The target is glucosyl-3-phosphoglycerate synthase from Actinomycetota, or possibly one domain of that enzyme. Its site is a largely helical surface where hydrophobic side chains lie alongside arginines.

Target sequence: MDNTRVVAVIAAFNEADRIAATIHAVRDIAAVGKILVVDDGSTDATAEVAEHAGAVLLRLPQNVGKGKALQRAMEGVREEIVLFLDGDLGACAGEAAKILEPVLNEEADMAIGDFPKAQKAGGLGFAKGLGRWGIHRFTGVYMNEPLSGQRAVKAKYVSGLDFESGYGLEVGLSIDILKQGCRVVEVPVCMTHRETGRDLAGFVHRGRQFLHILRVIIRRMLSDT

Starting design, a minibinder of 63 residues: MDKRKKALIIGEKEDDIYRIYLYDRKNDEKHKIFETDDKAVIKFMLSLIDKNVGGYNVILNFL

Backbone model:
């Protein structure tokens, strides 16, 4: 099996408890020949656990956010296809093989993991709605899971892009890829990952994610003048 | 110049619900992006928008 076409790229921050299981599940995907973990300034054992599990490690000296961490990781990517995955997926990261298939088979230029049962309603409902609206407004395309971080994409369509902060990354990437004329598909998968808490810190986190998406949309609206 | 013609973020209150809209100048329509019945939550969200999302104009029709 030729496994030189695909690199899995995982940005991780304080995921020591789940990153090893995520890496092991991704290693079982035959097409994936390399797993690159960018450690975004973790304060726990994330980097050590990831490297011990067999990932190639890029260690950042401080937390700079997922978008900038991934942008830094992309500087080292030479493979044809990038498989972006969250570090907290655990064993269900193996479902990423389904996301990878349409891109490997030349049926799509990007495939996005579609979660039929997301978490309970809450602040993410407004963020998802905003992302859906923004993508449709600038591309005419309806995307059901605009905030999904689980994506397979041909590297050439992302290598020149500025990666936005937070969920702005996913929304901005979707808009920019679709504007290049790329075919994007959503692939049903059974994945779970850690939910944000319902305390004040969790509320602030969800509010910041909403703002990152809003910033992406406003910047593009201002460019339309 | 009429500030409302430059606004991209509009805050309104109706029937004890606070709503935030994004005004799409190209299509001349507003799109609801957030709503809550909690005054503290809306103040917090607007504060975050004001401090963290540059390049917009805000019109608040609250109270």
């Amino acid at each position: 099996m030729d496994n030189t076409r695909v690199v899995a790229v995982i940005a991780a921050f304080n995921e020591a408890d789940r990153i090893a299981a995520t890496i092991h599940a991704v290693r079982d995907i035959a097409a994936v020949g390399k797993i690159l973990v960018v450690d975004d300034g973790s304060t726990d054992a994330t980097a050590e656990v990831a490297e011990h599990a067999g990932a190639v490690l890029l260690r950042l000296p401080q937390n700079v956010g997922k978008g900038k961490a991934l942008q830094r990781a992309m500087e080292g990517v030479r493979e044809e296809i990038v498989l972006f995955l969250d570090g907290d997926l655990g064993a269900c990261a193996g479902e990423a093989a389904k996301i990878l298939e349409p891109v490997l088979n030349e049926e799509a230029d990007m495939a996005i993991g579609d979660f039929p049962k997301a978490q309970k309603a809450g602040g993410l409902g407004f963020a998802k709605g905003l992302g859906r609206w923004g993508i449709h407004r600038f591309t005419g395309v309806y995307m059901n899971e605009p905030l999904s971080g689980q994506r397979a994409v041909k590297a050439k369509y992302v290598s020149g892009l500025d990666f936005e902060s937070g969920y702005g990354l996913e929304v901005g990437l979707s808009i920019d890829i679709l504007k290049q004329g790329c075919r994007v598909v959503e692939v049903p998968v059974c994945m779970t990952h850690r939910e944000t808490g319902r305390d004040l810190a969790g509320f602030v986190h969800r509010g910041r994610q909403f703002l990152h998406i809003l910033r992406v949309i406003i910047r593009r609206m201002l460019s339309d003048t | 110049m009429d500030k409302r013609k430059k606004a991209l973020i509009i805050g309104e209150k109706e029937d004890d619900i606070y709503r935030i809209y994004l005004y799409d100048r190209k299509n001349d329509e507003k799109h609801k992006i957030f709503e809550t019945d909690d005054k503290a939550v809306i103040k917090f969200m607007l504060s975050l928008i004001d401090k963290n999302v540059g390049g917009y104009n805000v019109i608040l029709n609250f109270l």

No affinity measurements support what follows; the structures and outcomes are all predictions.

Every residue below numbered above 100 belongs to the target, and the rest belong to the binder. In the starting model, the binder's strands place L22 and I33 against hydrophobic target residues, while D24 pairs with R137. The binder's helix rests L48 and I49 on L211.

Problem: Binder I42 lies in the helix. What does I42->V do?

Solution: The calculation is about indifferent to I42->V, so the starting design stays. Neither isoleucine nor the smaller valine makes steady contact with the target, which probably explains why the trim matters little. Elsewhere, F44 loses its contact with F203.

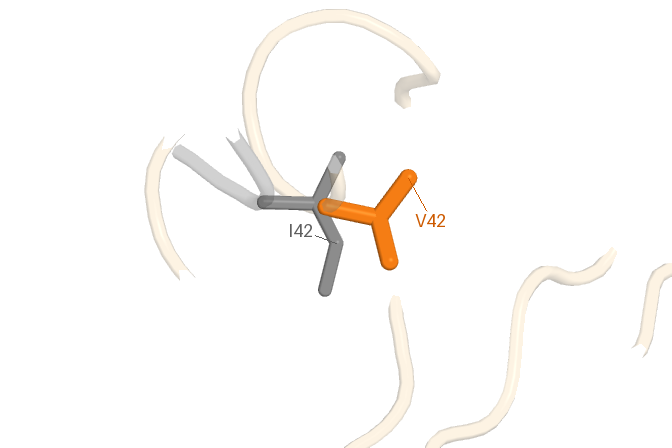
I42->V, with no target residue near enough to draw; close-ups show the old side chain in gray, the new in orange and any target residues in blue. Only one of the repeated predictions is pictured each time, with dashes for its possible hydrogen bonds; the text counts only contacts that most of the models share.

Problem: How does a design fare with L8->T in the first strand, E35->L in the third and I49->Q in the helix?

Solution: This trio is strongly disfavored by the calculation and is dropped. Originally, L8 touches L222, E35 touches F126, and I49 sits against L211 and L214. The mutant cannot be placed reliably on the target. A polar glutamine beside two leucines is a plausible cause, but no mutation is tested alone.

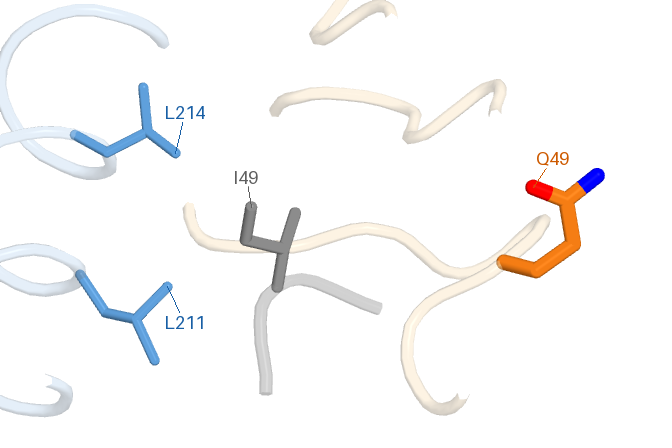
I49->Q beside target L211 and L214, with the variant laid onto the earlier pose.

Problem: What if L22->F, in the second strand, accompanies E35->L?

Solution: The calculation heavily disfavors the pair, and the starting design remains. L22 fits among W133, L214, I218 and M221, whereas the mutant has no dependable binding arrangement. Phenylalanine may be too bulky there, although E35->L appears in both this design and the previous one and could also be responsible.

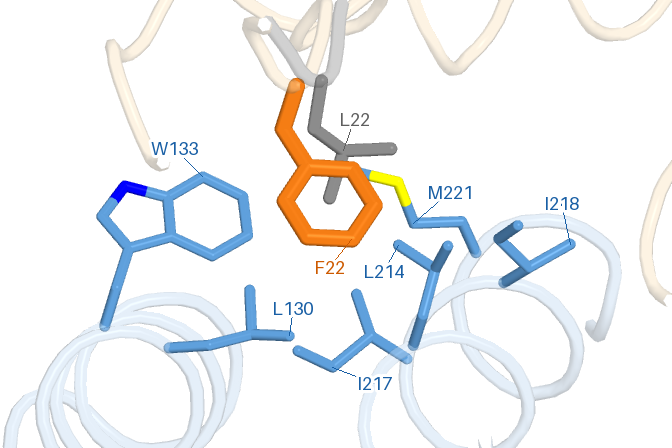
L22->F among target L130, W133, L214, I217, I218 and M221.

Problem: What follows from N52->E in the binder's helix?

Solution: N52->E is favored by the calculation and gives the best design so far. Asparagine only grazes L211 and R215. Glutamate rests against L211 and engages R215 through a salt bridge and a backbone hydrogen bond. Its greater reach and negative charge probably suit the positive arginine. The gain comes even though F44 no longer contacts F203.

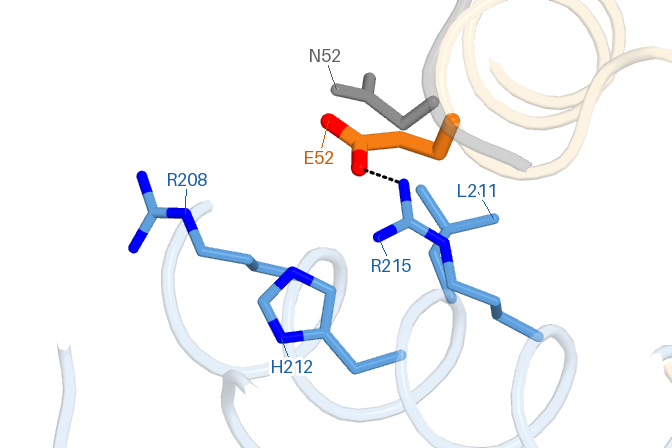
N52->E with target R208, L211, H212 and R215.

Problem: With E52 in place, what is the effect of two loop mutations, K6->L and N27->I?

Solution: Together they are neither favored nor disfavored, and they are not kept. K6 contacts L222 and N27 brushes R137, but neither hydrophobic replacement finds a steady partner. V53 takes over from Y56 against I218, and E52 loses its backbone hydrogen bond, with little net effect.

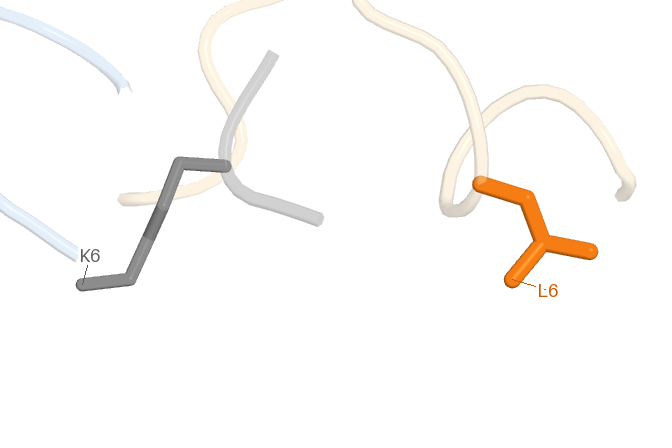
K6->L, with the old binder laid onto the new pose and no target residue within drawing range.

Problem: How does the calculation treat G55->K, in a binder loop?

Solution: G55->K comes out about level with the best design so far and is set aside. Neither residue holds a steady target contact. Elsewhere, E35, F44 and V53 gain contacts while E52 and Y56 lose some, changes that may roughly cancel.

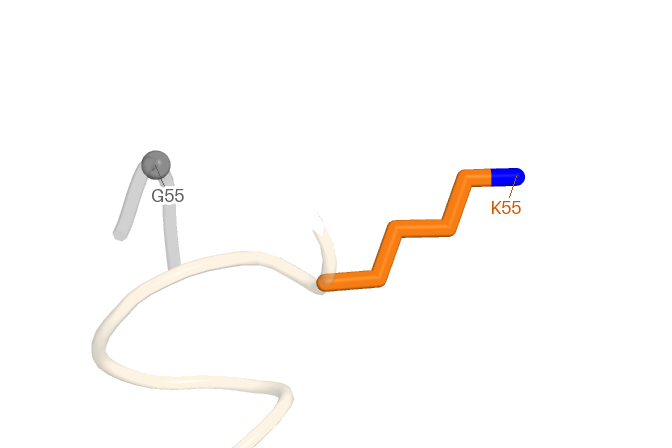
G55->K, with the old binder overlaid on the new pose and no target residue close enough to show.

Problem: What happens when the third strand receives H31->Y and F34->V?

Solution: The calculation shows no real preference, so neither mutation is carried forward. H31 contacts W133. Tyrosine keeps that contact, adds L130 and hydrogen bonds to the backbone of G129 and L130. However, valine gives up the contact F34 makes with F126, and I33 loses L130. Gains and losses may offset each other.

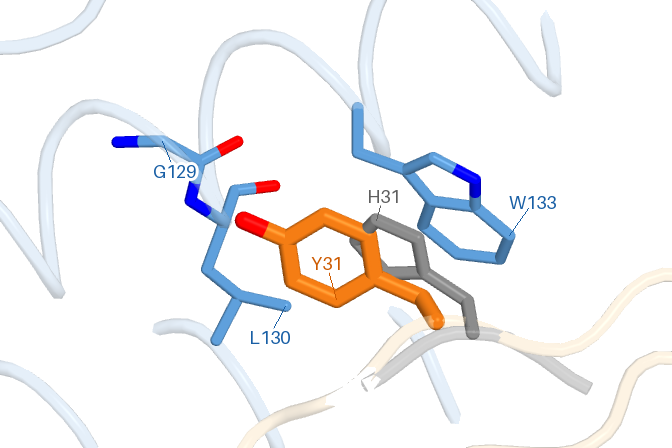
H31->Y next to target G129, L130 and W133.

Problem: How does a design with A7->V in the first strand and E35->F in the third compare?

Solution: The calculation favors this pair, which joins E52 in the best design so far. E35 only skims F126 in the preceding model, while phenylalanine settles against it, plausibly because two aromatic rings pack well together. A7 touches M221, but V7 has no steady contact in this model. The contacts point toward F35, though the two contributions cannot be separated.

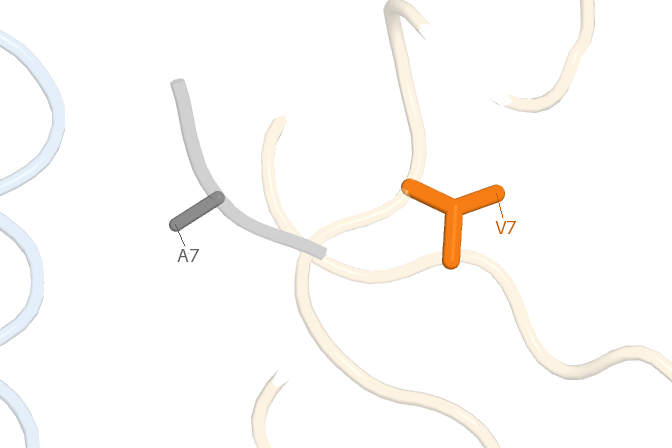
A7->V, with the old binder superimposed on the new pose and no target residue near enough to appear.

Problem: What does D24->I do in the second strand?

Solution: D24->I is strongly disfavored and is discarded. Aspartate lies against W133 and R137 and forms a salt bridge with the arginine. With isoleucine, no reliable complex emerges. Because this mutation stands alone, position 24 clearly matters to the prediction, most likely through its charge pairing.

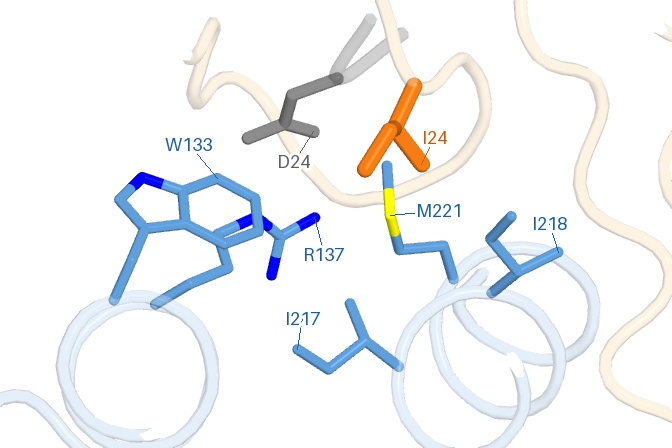
D24->I laid onto the earlier pose, near target W133, R137, I217, I218 and M221.

Problem: What about D24->Q combined with H31->Y and, in the fourth strand, N57->F?

Solution: The calculation disfavors this design by a wide margin, and all three mutations are dropped. Beforehand, D24 pairs with R137, H31 touches W133 and N57 has no steady partner; afterward, the binder's placement is uncertain. Glutamine is polar but uncharged, so a lost salt bridge would explain both replacements of D24, although the other mutations may contribute here.

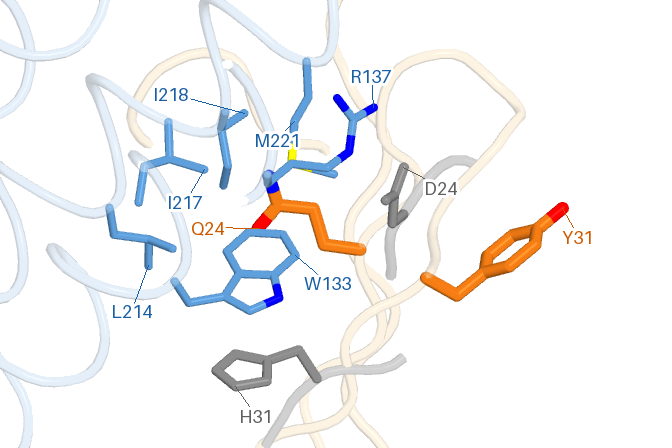
D24->Q and H31->Y overlaid on the earlier pose, with target residues including W133, R137 and M221.

Problem: How does H31->F fare on its own?

Solution: H31->F is disfavored by the calculation, so histidine stays. Phenylalanine retains W133 and also reaches G129 and L130. Yet I33 loses L130, and both F34 and F35 lose F126. The larger ring may unsettle the rest of the strand without offering the hydrogen bonds that tyrosine can make.

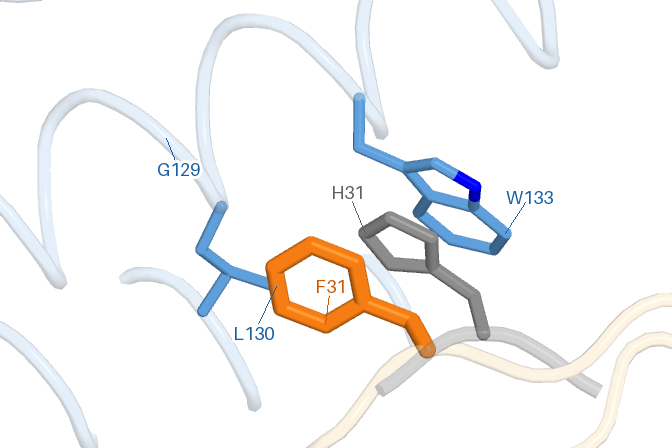
H31->F beside target G129, L130 and W133.

Problem: Further along that strand, what comes of I33->S?

Solution: The calculation sharply disfavors I33->S, and isoleucine is retained. I33 nestles against L130, F210 and L214, whereas the serine design has no trustworthy position on the target. A small polar side chain probably cannot fill this hydrophobic patch.

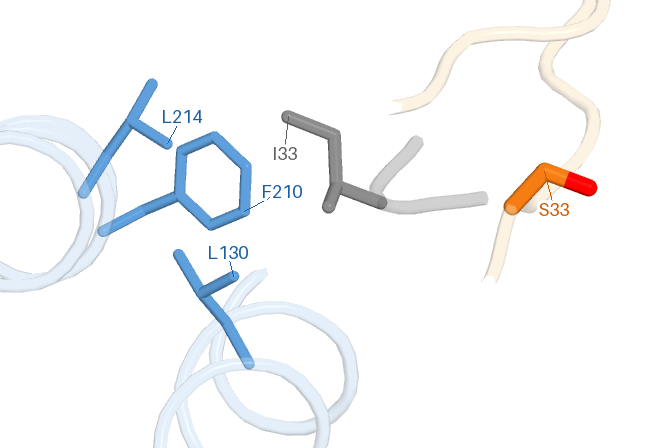
I33->S placed on the earlier pose, with target L130, F210 and L214.

Problem: What results from L8->S in the first strand together with L48->E in the helix?

Solution: This pair is favored by the calculation, and both mutations enter the best design so far. Serine gives up the contact L8 makes with L222, while glutamate touches L211 just as L48 does. These contacts do not explain the gain, and neither mutation can be credited alone.

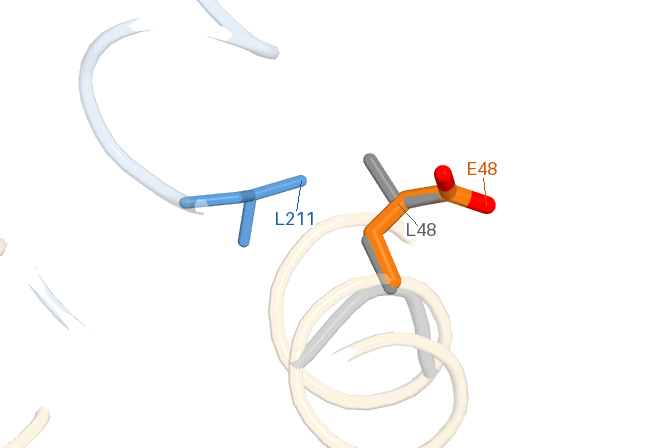
L48->E alongside target L211.

Problem: How does a design fare with H31->K plus the loop mutations K6->L and F62->Y?

Solution: The calculation disfavors the combination, leaving the best design so far unchanged. Lysine at 31 still touches W133, position 6 makes only glancing contact before and after, and position 62 makes no steady contact. K26 gains a hydrogen bond to the backbone of D224, while D24 loses its packing against R137. That loss may matter, but the cause is unresolved.

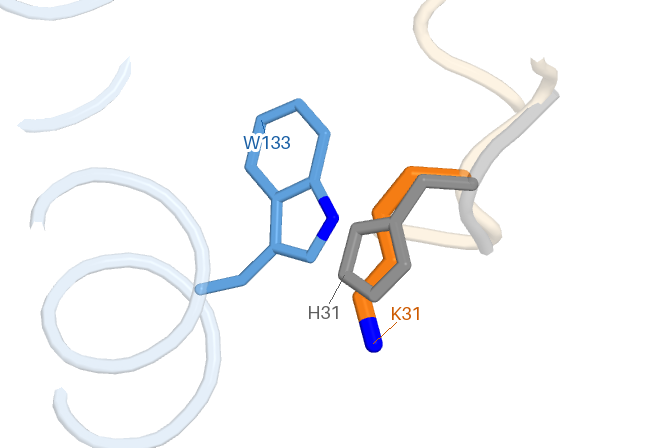
H31->K with target W133.

Problem: What is the effect of I9->L in the first strand, D37->K in a loop and N57->A in the fourth strand?

Solution: The three together are favored by the calculation and are kept. I9 lightly touches L214 and I218, and leucine brushes only I218. Position 57 trades a faint contact with L222 for one with I218, and position 37 has no steady partner either way. Such small shifts leave the improvement unexplained.

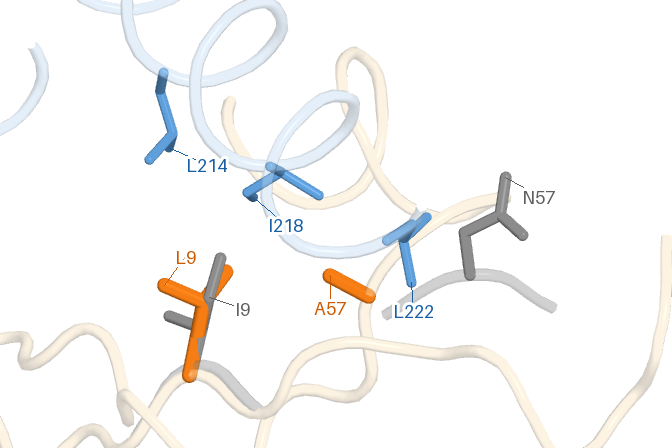
I9->L and N57->A with target L214, I218 and L222.

This last design is the best overall. It carries A7->V, L8->S, I9->L, E35->F, D37->K, L48->E, N52->E and N57->A. The calculation strongly favors it over the start and predicts its interface with confidence.

Final sequence: MDKRKKVSLIGEKEDDIYRIYLYDRKNDEKHKIFFTKDKAVIKFMLSEIDKEVGGYAVILNFL

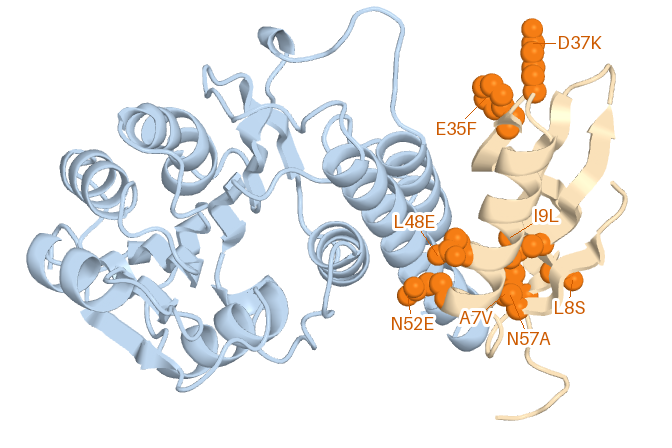
The whole final complex, with the target pale blue, the binder pale orange and side chains that differ from the start as orange spheres.

Against this target, the predictions favor a hydrophobic interface supported by acidic partners for the target's arginines. In the final model, binder L22 meets W133, I218 and M221, I33 covers L130, F210 and L214, and I49 lies on L211 and L214. M45, V53 and Y56 extend this surface, as does V7, which now reaches I218, M221 and L222. The aromatic F34 and F35 meet F126, and histidine at 31 serves W133. Binder D24 pairs with R137, E52 with R215 and K26 with D224.

Single mutations give the clearest advice: the predictions favor negative charge at 24 and 52, a substantial hydrophobic side chain at 33, and histidine over phenylalanine at 31. They argue most strongly against neutralizing D24 or making position 33 small and polar. Extra bulk at 22, leucine at 35 and a polar residue at 49 also warrant caution, though that evidence comes only from combined mutations.